# Fitting a helical minibinder to a Spo0A homolog

This site poses a problem of mixed chemistry: leucine, valine and aromatic side chains on the target's helices and loops lie among arginine, lysine and acidic residues. A binder has to cover the nonpolar surface while accommodating the charges around it. The target is a stage 0 sporulation protein A homolog from Eubacteriales, possibly a single domain of it.

Target sequence: MNKEIGNSKLKNGYAHVLLVDDEEYLVKLWKRVIESRGYKVTSYTSGLEALEDFRDRPDDFDIVITDQSMPEITGFELAKEILKIRSDVKLILCSGYLGDIDLNNEMNKKIDVFLQKPFDKNTLIEAIESVLIDR

Starting 63-residue minibinder: MQEIRNILNENAYEEWEKLKKEFEELINEIFEREDEYPSEDDLLDELDRVWRSFYREILRRLQ

In silico complex, binder last:
Amino acid sequence: MNKEIGNSKLKNGYAHVLLVDDEEYLVKLWKRVIESRGYKVTSYTSGLEALEDFRDRPDDFDIVITDQSMPEITGFELAKEILKIRSDVKLILCSGYLGDIDLNNEMNKKIDVFLQKPFDKNTLIEAIESVLIDR
Amino acid sequence: MQEIRNILNENAYEEWEKLKKEFEELINEIFEREDEYPSEDDLLDELDRVWRSFYREILRRLQ
Repeated sequence: MNKEIGNSKLKNGYAHVLLVDDEEYLVKLWKRVIESRGYKVTSYTSGLEALEDFRDRPDDFDIVITDQSMPEITGFELAKEILKIRSDVKLILCSGYLGDIDLNNEMNKKIDVFLQKPFDKNTLIEAIESVLIDR
Repeated sequence: MQEIRNILNENAYEEWEKLKKEFEELINEIFEREDEYPSEDDLLDELDRVWRSFYREILRRLQ
């Protein structure tokens, strides 16, 4: 099957999500929520491990959902490294209580959706759906 | 910013870790009892409500 050519061509209902958040309970919850809608999820509590996996299989992921405030690497830093590898991946960034989101930062223009915690499960799914629709 | 942050330096962090760990245990218990829910949606709705409630409590204590 040659379905890997041009991800824009087939990303209805079978997208692969790379989910990254250093809070284990959120990863467990959101993985279950996202999988319940038919998506494939690979998840990490370490941004560095997520980046390593992305480097090992750069064509596998369609969406990266990452928390901003993580040990060792921020969500912006992770997203920046991922975009160096694949410029067409969709990026959803989750932020807790700040403020880290500088509207003048160059990475702000590269993030497809920002979600402020706490968000409900429907908001998360709508964000995923919105980035899969050609915008 | 608030008296909690002013009073507690390392102790505030330790209380935060305890609260988060208790919350993680609650989430895990709900997952372990998932067969008591009528549907996947009912399970996920409960988890969603619980995490948002505790997350708001965590944020309130930071302030």

All structures and binding changes here come from computation, and none has been checked by experiment. Each trial modifies the template, meaning the best design so far. Replacements always refer to the binder, which meets the target through two helices.

## 1. E40A/L62Q

On the binder's second helix, Glu40 forms a salt bridge with target Arg32, and Leu62 rests against target Tyr97. With E40A/L62Q, the complex is predicted to be much less stable.

Neither new residue keeps a steady contact. Binder Phe31 and Leu59 also leave target Leu29 and Tyr97, respectively, while binder Gln2 reaches target Ser69. Losing a charge pair and nonpolar packing together could explain the drop.

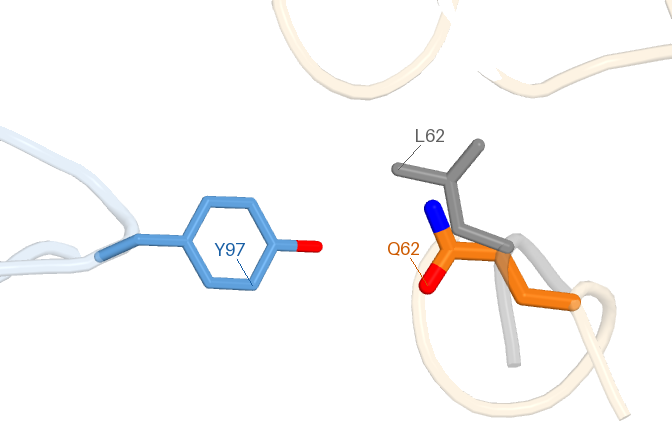
L62Q beside target Tyr97, with the old side chain gray, the new one orange and target residues blue. Only one of the repeated predictions is pictured each time, with dashes for its possible hydrogen bonds; only those that persist from model to model count as bonds in the text.

## 2. E34A/L47E

Glu34, on the first helix, also pairs with target Arg32, while Leu47, on the second, touches target Leu29. Judged against the template, E34A/L47E confers greatly diminished predicted binding.

No reliable bound arrangement emerges. Plausibly, a carboxylate is costly to bury beside a leucine, and alanine cannot replace the salt bridge.

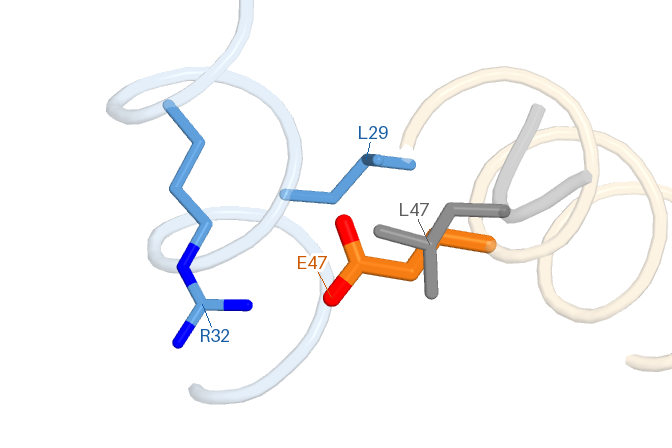
L47E with target Leu29 and Arg32.

## 3. I7R/E24K

In the first helix, Ile7 has no steady target contact, and Glu24 lies against target Tyr25, close to the like charge of target Glu23. The pair I7R/E24K improves predicted affinity and becomes part of the template.

Lys24 keeps the tyrosine contact without the repulsion, which is the likeliest benefit. Arg7 makes no steady contact, though an indirect contribution remains possible. The gain comes even though binder Phe31 leaves target Leu29 and binder Leu59 and Leu62 leave target Tyr97. Those same losses therefore seem unlikely to explain trial 1 alone.

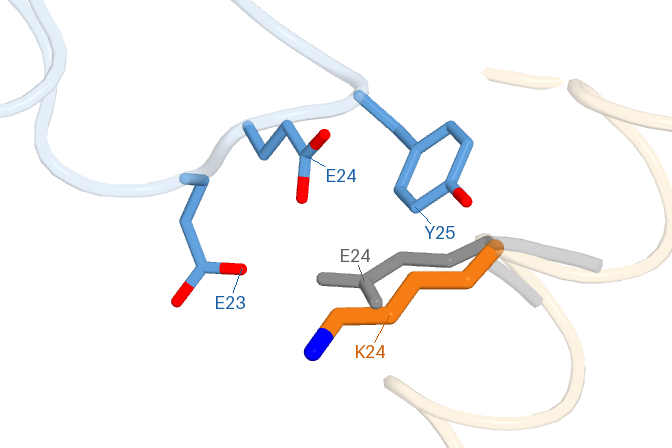
The binder's E24K with target Glu23, Glu24 and Tyr25.

## 4. E34K/E40D

Binder Glu34 and Glu40 both form salt bridges with target Arg32. When E34K/E40D is introduced, modelled binding declines sharply.

Asp40 retains its bridge, but Lys34 puts a positive charge beside the arginine. Turning attraction into repulsion is a probable cause, although the shorter acid may also cost something.

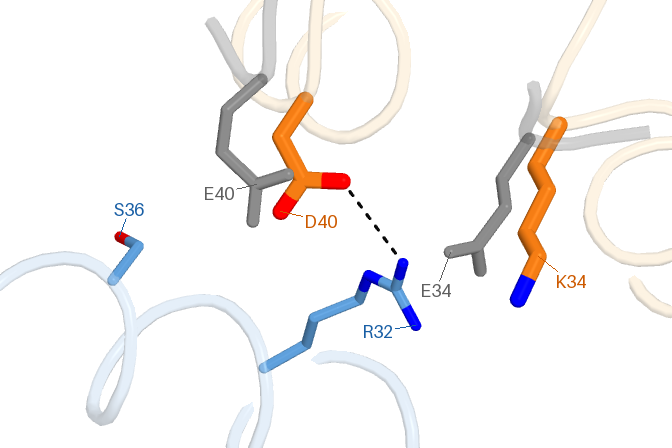
E40D and E34K with target Arg32 and Ser36.

## 5. L44F/D45E

On the second helix, Leu44 nestles among target Arg32, Val33 and Lys121, and Asp45 pairs with that lysine. Assuming the binder acquires L44F/D45E, the complex is expected to be far less stable.

The binder's placement becomes uncertain. Both replacements preserve chemical class but add size, suggesting that this region has little spare room.

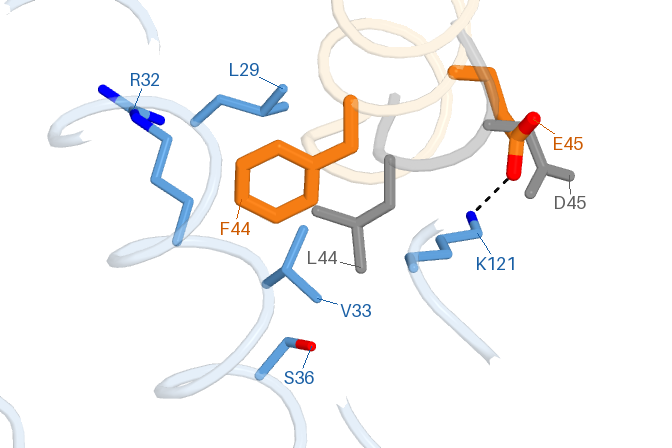
L44F and D45E with target Leu29, Arg32, Val33, Ser36 and Lys121.

## 6. D48Y/Y55V

Further along that helix, Asp48 touches target Asp120 and Lys121 and hydrogen-bonds to the lysine's backbone. Binder Tyr55 lies on target Lys117 and Pro118 and bonds to the backbone of target Gly96. Relative to the template, D48Y/Y55V confers weaker predicted binding.

Tyr48 touches only the lysine and Val55 only the proline, so both backbone bonds disappear. The salt bridge from binder Asp45 goes too. New contacts from the binder's N-terminal end to target Gly96 and Lys117 apparently do not compensate.

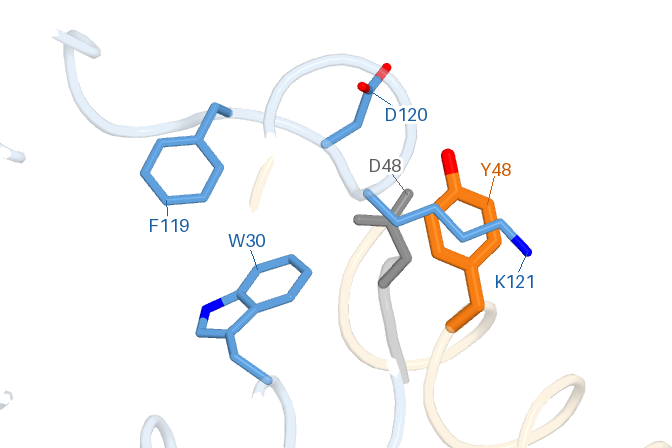
D48Y with target Trp30, Phe119, Asp120 and Lys121.

## 7. E34V/L44M

Binder Glu34 pairs with target Arg32, whose side chain also borders binder Leu44. The combination E34V/L44M greatly weakens computed affinity.

No dependable complex is obtained, so the new contacts are unknown. Valine removes a charge partner and suits helices less well, while flexible methionine may not reproduce leucine's branched fit.

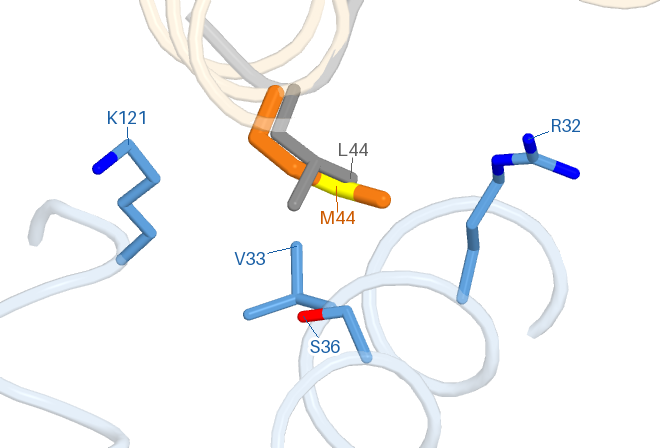
L44M with target Arg32, Val33, Ser36 and Lys121.

## 8. K20L/F23M

On the first helix, Lys20 forms a salt bridge with target Glu23, and Phe23 packs against target Tyr25. When K20L/F23M enters the template, predicted binding declines.

Both new side chains touch the tyrosine, and binder Leu62 regains target Tyr97. This added nonpolar contact seems a poor exchange for a salt bridge and an aromatic ring.

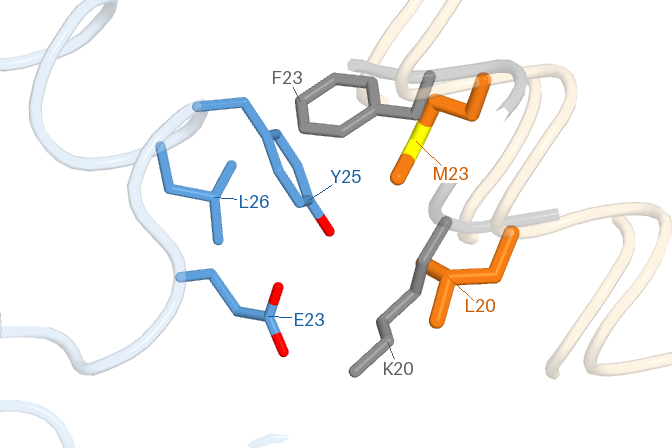
F23M and K20L with target Glu23, Tyr25 and Leu26.

## 9. F31I/D48Q

Phe31, on the first helix, lies against target Lys28 and Arg32, while binder Asp48 holds the backbone of target Lys121. With F31I/D48Q, the modelled complex is much less stable.

Gln48 keeps that hydrogen bond and extends to target Leu29 and Trp30, but Ile31 has no steady contact. New polar links form from binder Asn28 and Asp41, while binder Trp51 loses its bond to the backbone of target Phe119 and some packing slips elsewhere. Isoleucine may lack the reach of the ring, and glutamine may displace its neighbors.

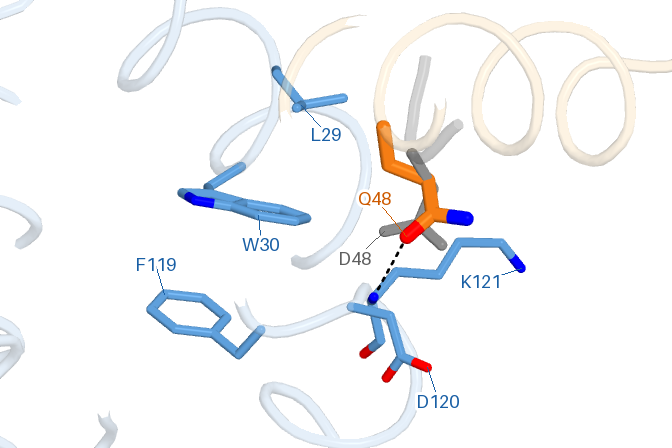
D48Q with target Leu29, Trp30, Phe119, Asp120 and Lys121.

## 10. L43A/L44A

Binder Leu43 only grazes target Arg32, whereas Leu44 sits against target Arg32, Val33 and Lys121. Compared with the template, L43A/L44A confers far weaker predicted binding.

The binder finds no convincing position. Shortening Leu44 probably leaves a gap at the interface, and shortening Leu43 could loosen the binder's own fold.

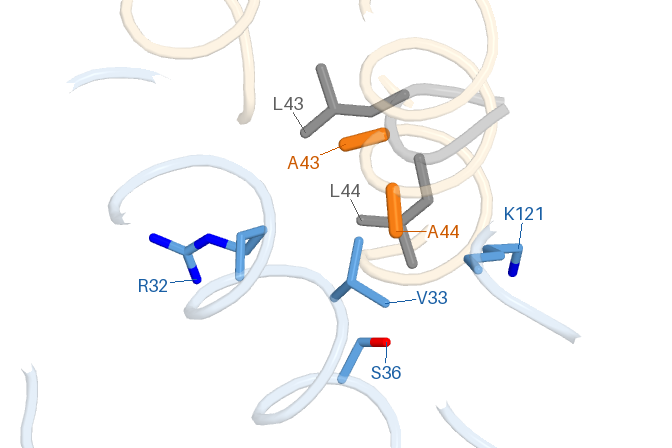
L44A and L43A with target Arg32, Val33, Ser36 and Lys121.

## 11. F31Y/D48E

Binder Phe31 covers target Lys28 and Arg32, and binder Asp48 adjoins target Asp120 and Lys121. The pair F31Y/D48E markedly weakens expected affinity.

Both residues keep their contacts, but Glu48 brings its charge close to target Asp120. As in trial 9, binder Trp51 loses its backbone hydrogen bond, hinting that a longer side chain at position 48 disturbs the tryptophan. A cost from the added hydroxyl cannot be excluded.

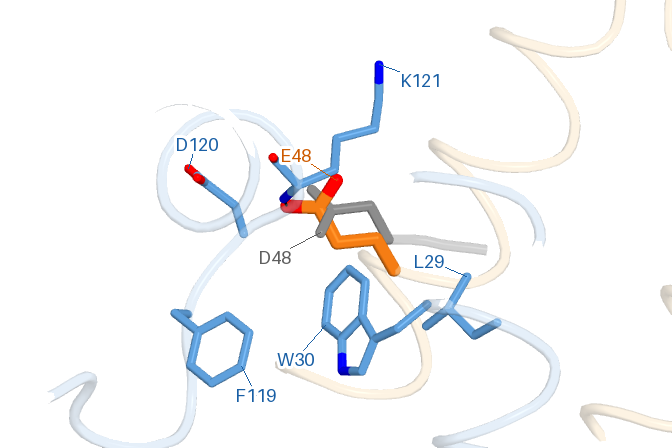
D48E with target Leu29, Trp30, Phe119, Asp120 and Lys121.

## 12. E34D/R52K

Binder Glu34 pairs with target Arg32, and Arg52, on the second helix, lies along target Phe119 and Asp120. Once E34D/R52K is introduced, computed binding declines.

Asp34 keeps the salt bridge, and binder Phe31 regains target Leu29. Lys52, however, touches only target Asp120, and binder Asp48 now sits close to that like charge. Reduced coverage of the loop is a plausible cause.

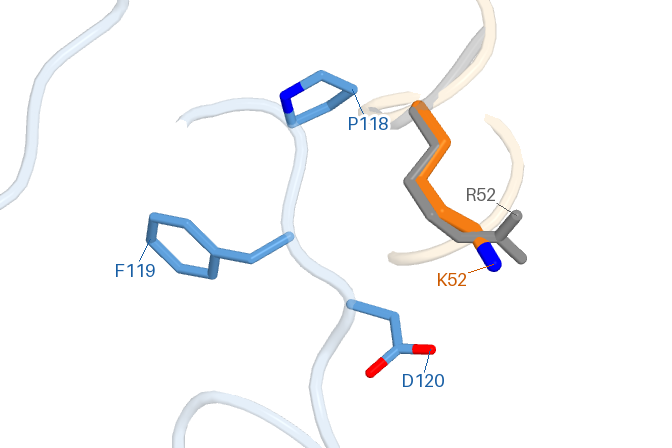
R52K with target Pro118, Phe119 and Asp120.

## 13. R52K/Y55F

Binder Arg52 contacts target Phe119 and Asp120, while binder Tyr55 packs on target Lys117 and Pro118 and bonds to the backbone of target Gly96. Assuming the binder takes on R52K/Y55F, the complex is predicted to be less stable.

Lys52 again loses the phenylalanine contact. Phe55 preserves the ring's packing but has no hydroxyl for the hydrogen bond. The repeated decline casts suspicion on lysine without isolating it.

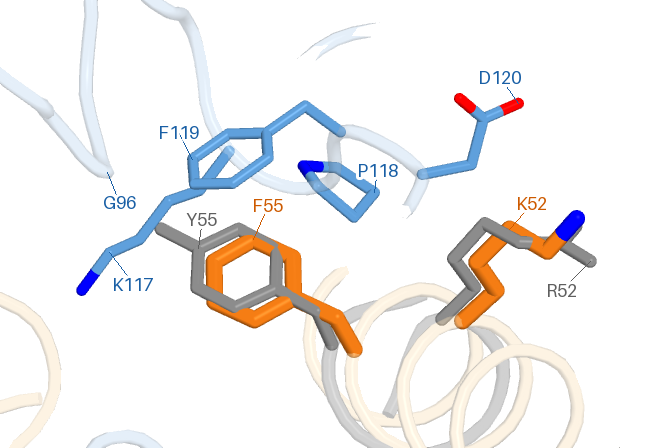
Y55F and R52K with target Gly96, Lys117, Pro118, Phe119 and Asp120.

## 14. E40D/D48E

Binder Glu40 pairs with target Arg32, and binder Asp48 bonds to the backbone of target Lys121. Set against the template, E40D/D48E confers much poorer modelled binding.

Both interactions survive, and binder Glu3 gains a bond to the backbone of target Gly96. However, binder Phe31 leaves the arginine, and Glu48 approaches target Asp120. Binder Trp51 touches target Phe119 but again loses its hydrogen bond there. Side-chain length appears to matter even when charge is conserved.

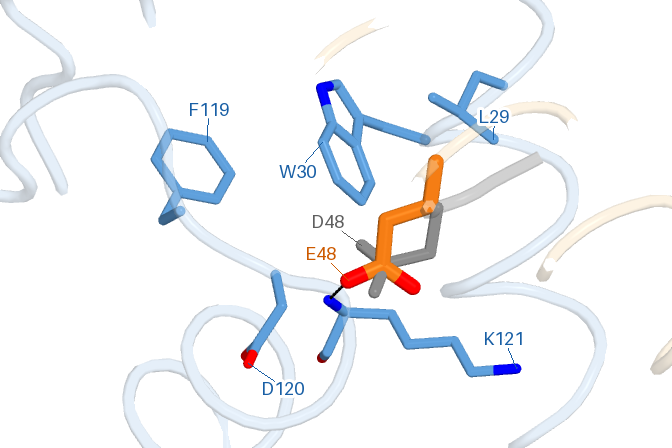
D48E with target Leu29, Trp30, Phe119, Asp120 and Lys121.

## 15. K24E/W51Y

Binder Lys24 rests on target Tyr25. Trp51, on the second helix, spans target Leu26, Leu29, Trp30, Lys117 and Pro118 and bonds to the backbone of target Phe119. The combination K24E/W51Y weakens predicted affinity.

Binder Glu24 restores the repulsion with target Glu23. Tyr51 keeps the nonpolar partners but loses the lysine contact and the hydrogen bond, presumably because it lacks the indole's breadth and suitably placed donor. Either replacement could account for the decline.

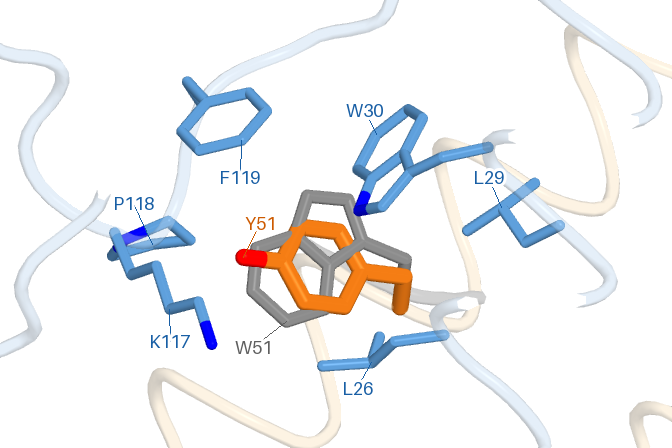
W51Y with target Leu26, Leu29, Trp30, Lys117, Pro118 and Phe119.

## 16. I27F/L44Q

Ile27, on the first helix, touches target Tyr25, and binder Leu44 contacts target Arg32, Val33 and Lys121. When I27F/L44Q is brought in, modelled binding falls.

Phe27 additionally reaches target Leu29. Gln44 gives up the arginine contact and hydrogen-bonds to target Ser36. That bond may partly offset placing a polar amide against valine, since the decline is milder than in the earlier trials at position 44.

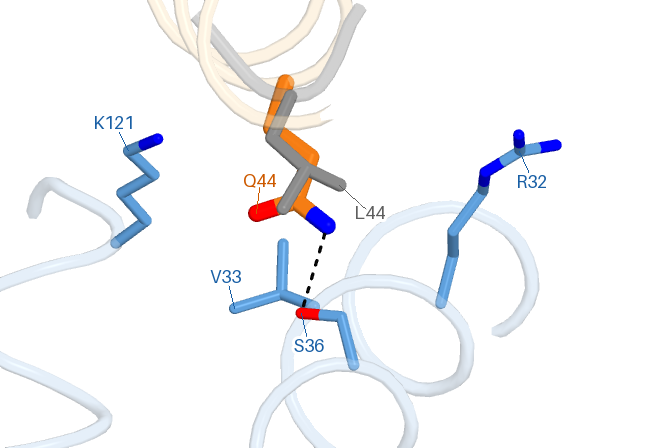
L44Q with target Arg32, Val33, Ser36 and Lys121.

## 17. F31Q/L44D

Binder Phe31 and Leu44 both pack against target Arg32, with the leucine also covering target Val33. Given F31Q/L44D, the complex is expected to be far less stable.

No trustworthy docking arrangement results. Although aspartate might seem suited to the nearby basic residues, the long stems of arginine and lysine are nonpolar, and both replacements probably leave them poorly covered.

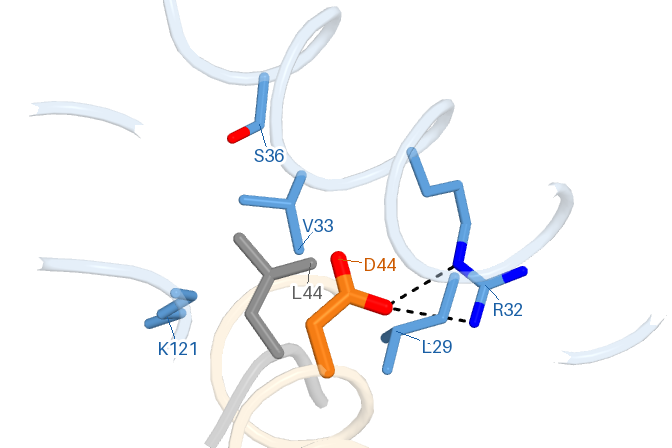
L44D with target Leu29, Arg32, Val33, Ser36 and Lys121.

## 18. L47G/R52M

Binder Leu47 touches target Leu29, and binder Arg52 lies along target Phe119 and Asp120. Judged against the template, L47G/R52M confers improved predicted binding, and both replacements are kept.

Met52 covers target Pro118 as well as Phe119 and Asp120, suggesting that packing matters more here than charge. Gly47 scarcely reaches target Leu29, but binder Phe31 now does, and binder Phe23 gains target Leu26. Glycine usually destabilizes helices, yet the space it frees may let the binder settle closer. Binder Asp48 nears the like charge of target Asp120 here too, so that proximity alone seems tolerable.

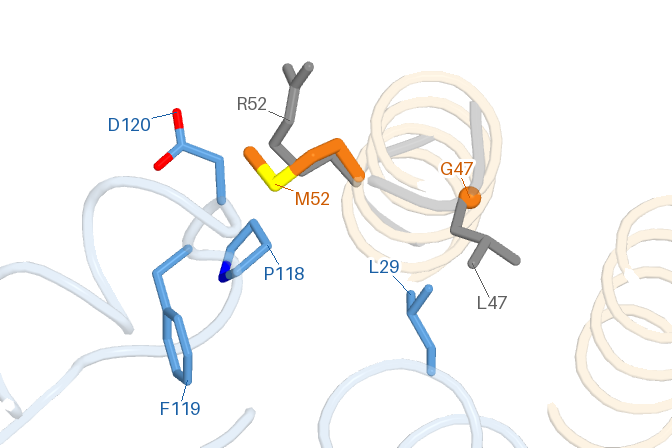
R52M and L47G with target Leu29, Pro118, Phe119 and Asp120.

## What this target wants from a binder

The best design carries I7R/E24K/L47G/R52M. Its interface is modelled with confidence, and its predicted binding is far better than that of the starting design.

Final sequence: MQEIRNRLNENAYEEWEKLKKEFKELINEIFEREDEYPSEDDLLDEGDRVWMSFYREILRRLQ

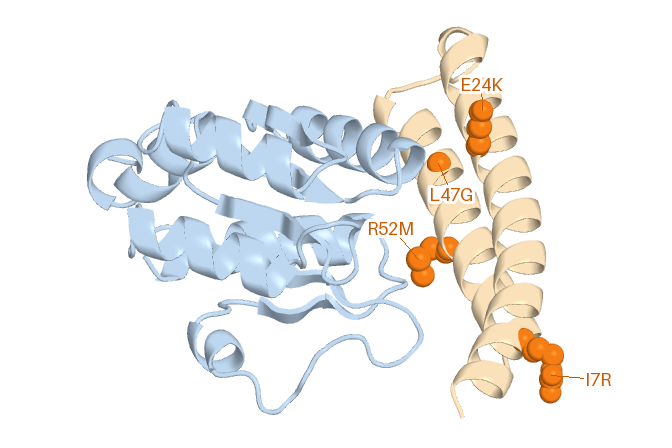
The whole final complex, with the target pale blue, the binder pale orange and side chains that differ from the start as orange spheres.

Because replacements were always paired, preferences at single positions are inferences. The predictions favor a nonpolar center, with binder Trp51 over target Leu26, Trp30 and Pro118, Leu44 against target Val33, and Phe31 across target Lys28, Leu29 and Arg32. Binder Phe23 and Ile27 cover target Tyr25, while methionine at position 52 suits the target loop from Pro118 to Asp120. Position 47 can be as small as glycine.

Around that center, they favor complementary charges: binder Glu34 and Glu40 for target Arg32, Asp45 for target Lys121, and lysines at positions 20 and 24 near target Glu23. Binder Asp48, Trp51 and Tyr55 supply hydrogen bonds to the target's backbone, with the tyrosine's partner now being Tyr97.

The predictions argue against an acid at binder position 24 or 47, lysine at 34 or 52, shortening Glu40, enlarging Asp48, and replacing Phe31 or Leu44. Even conservative replacements deserve caution, because this site appears to select for length and shape as well as chemical class.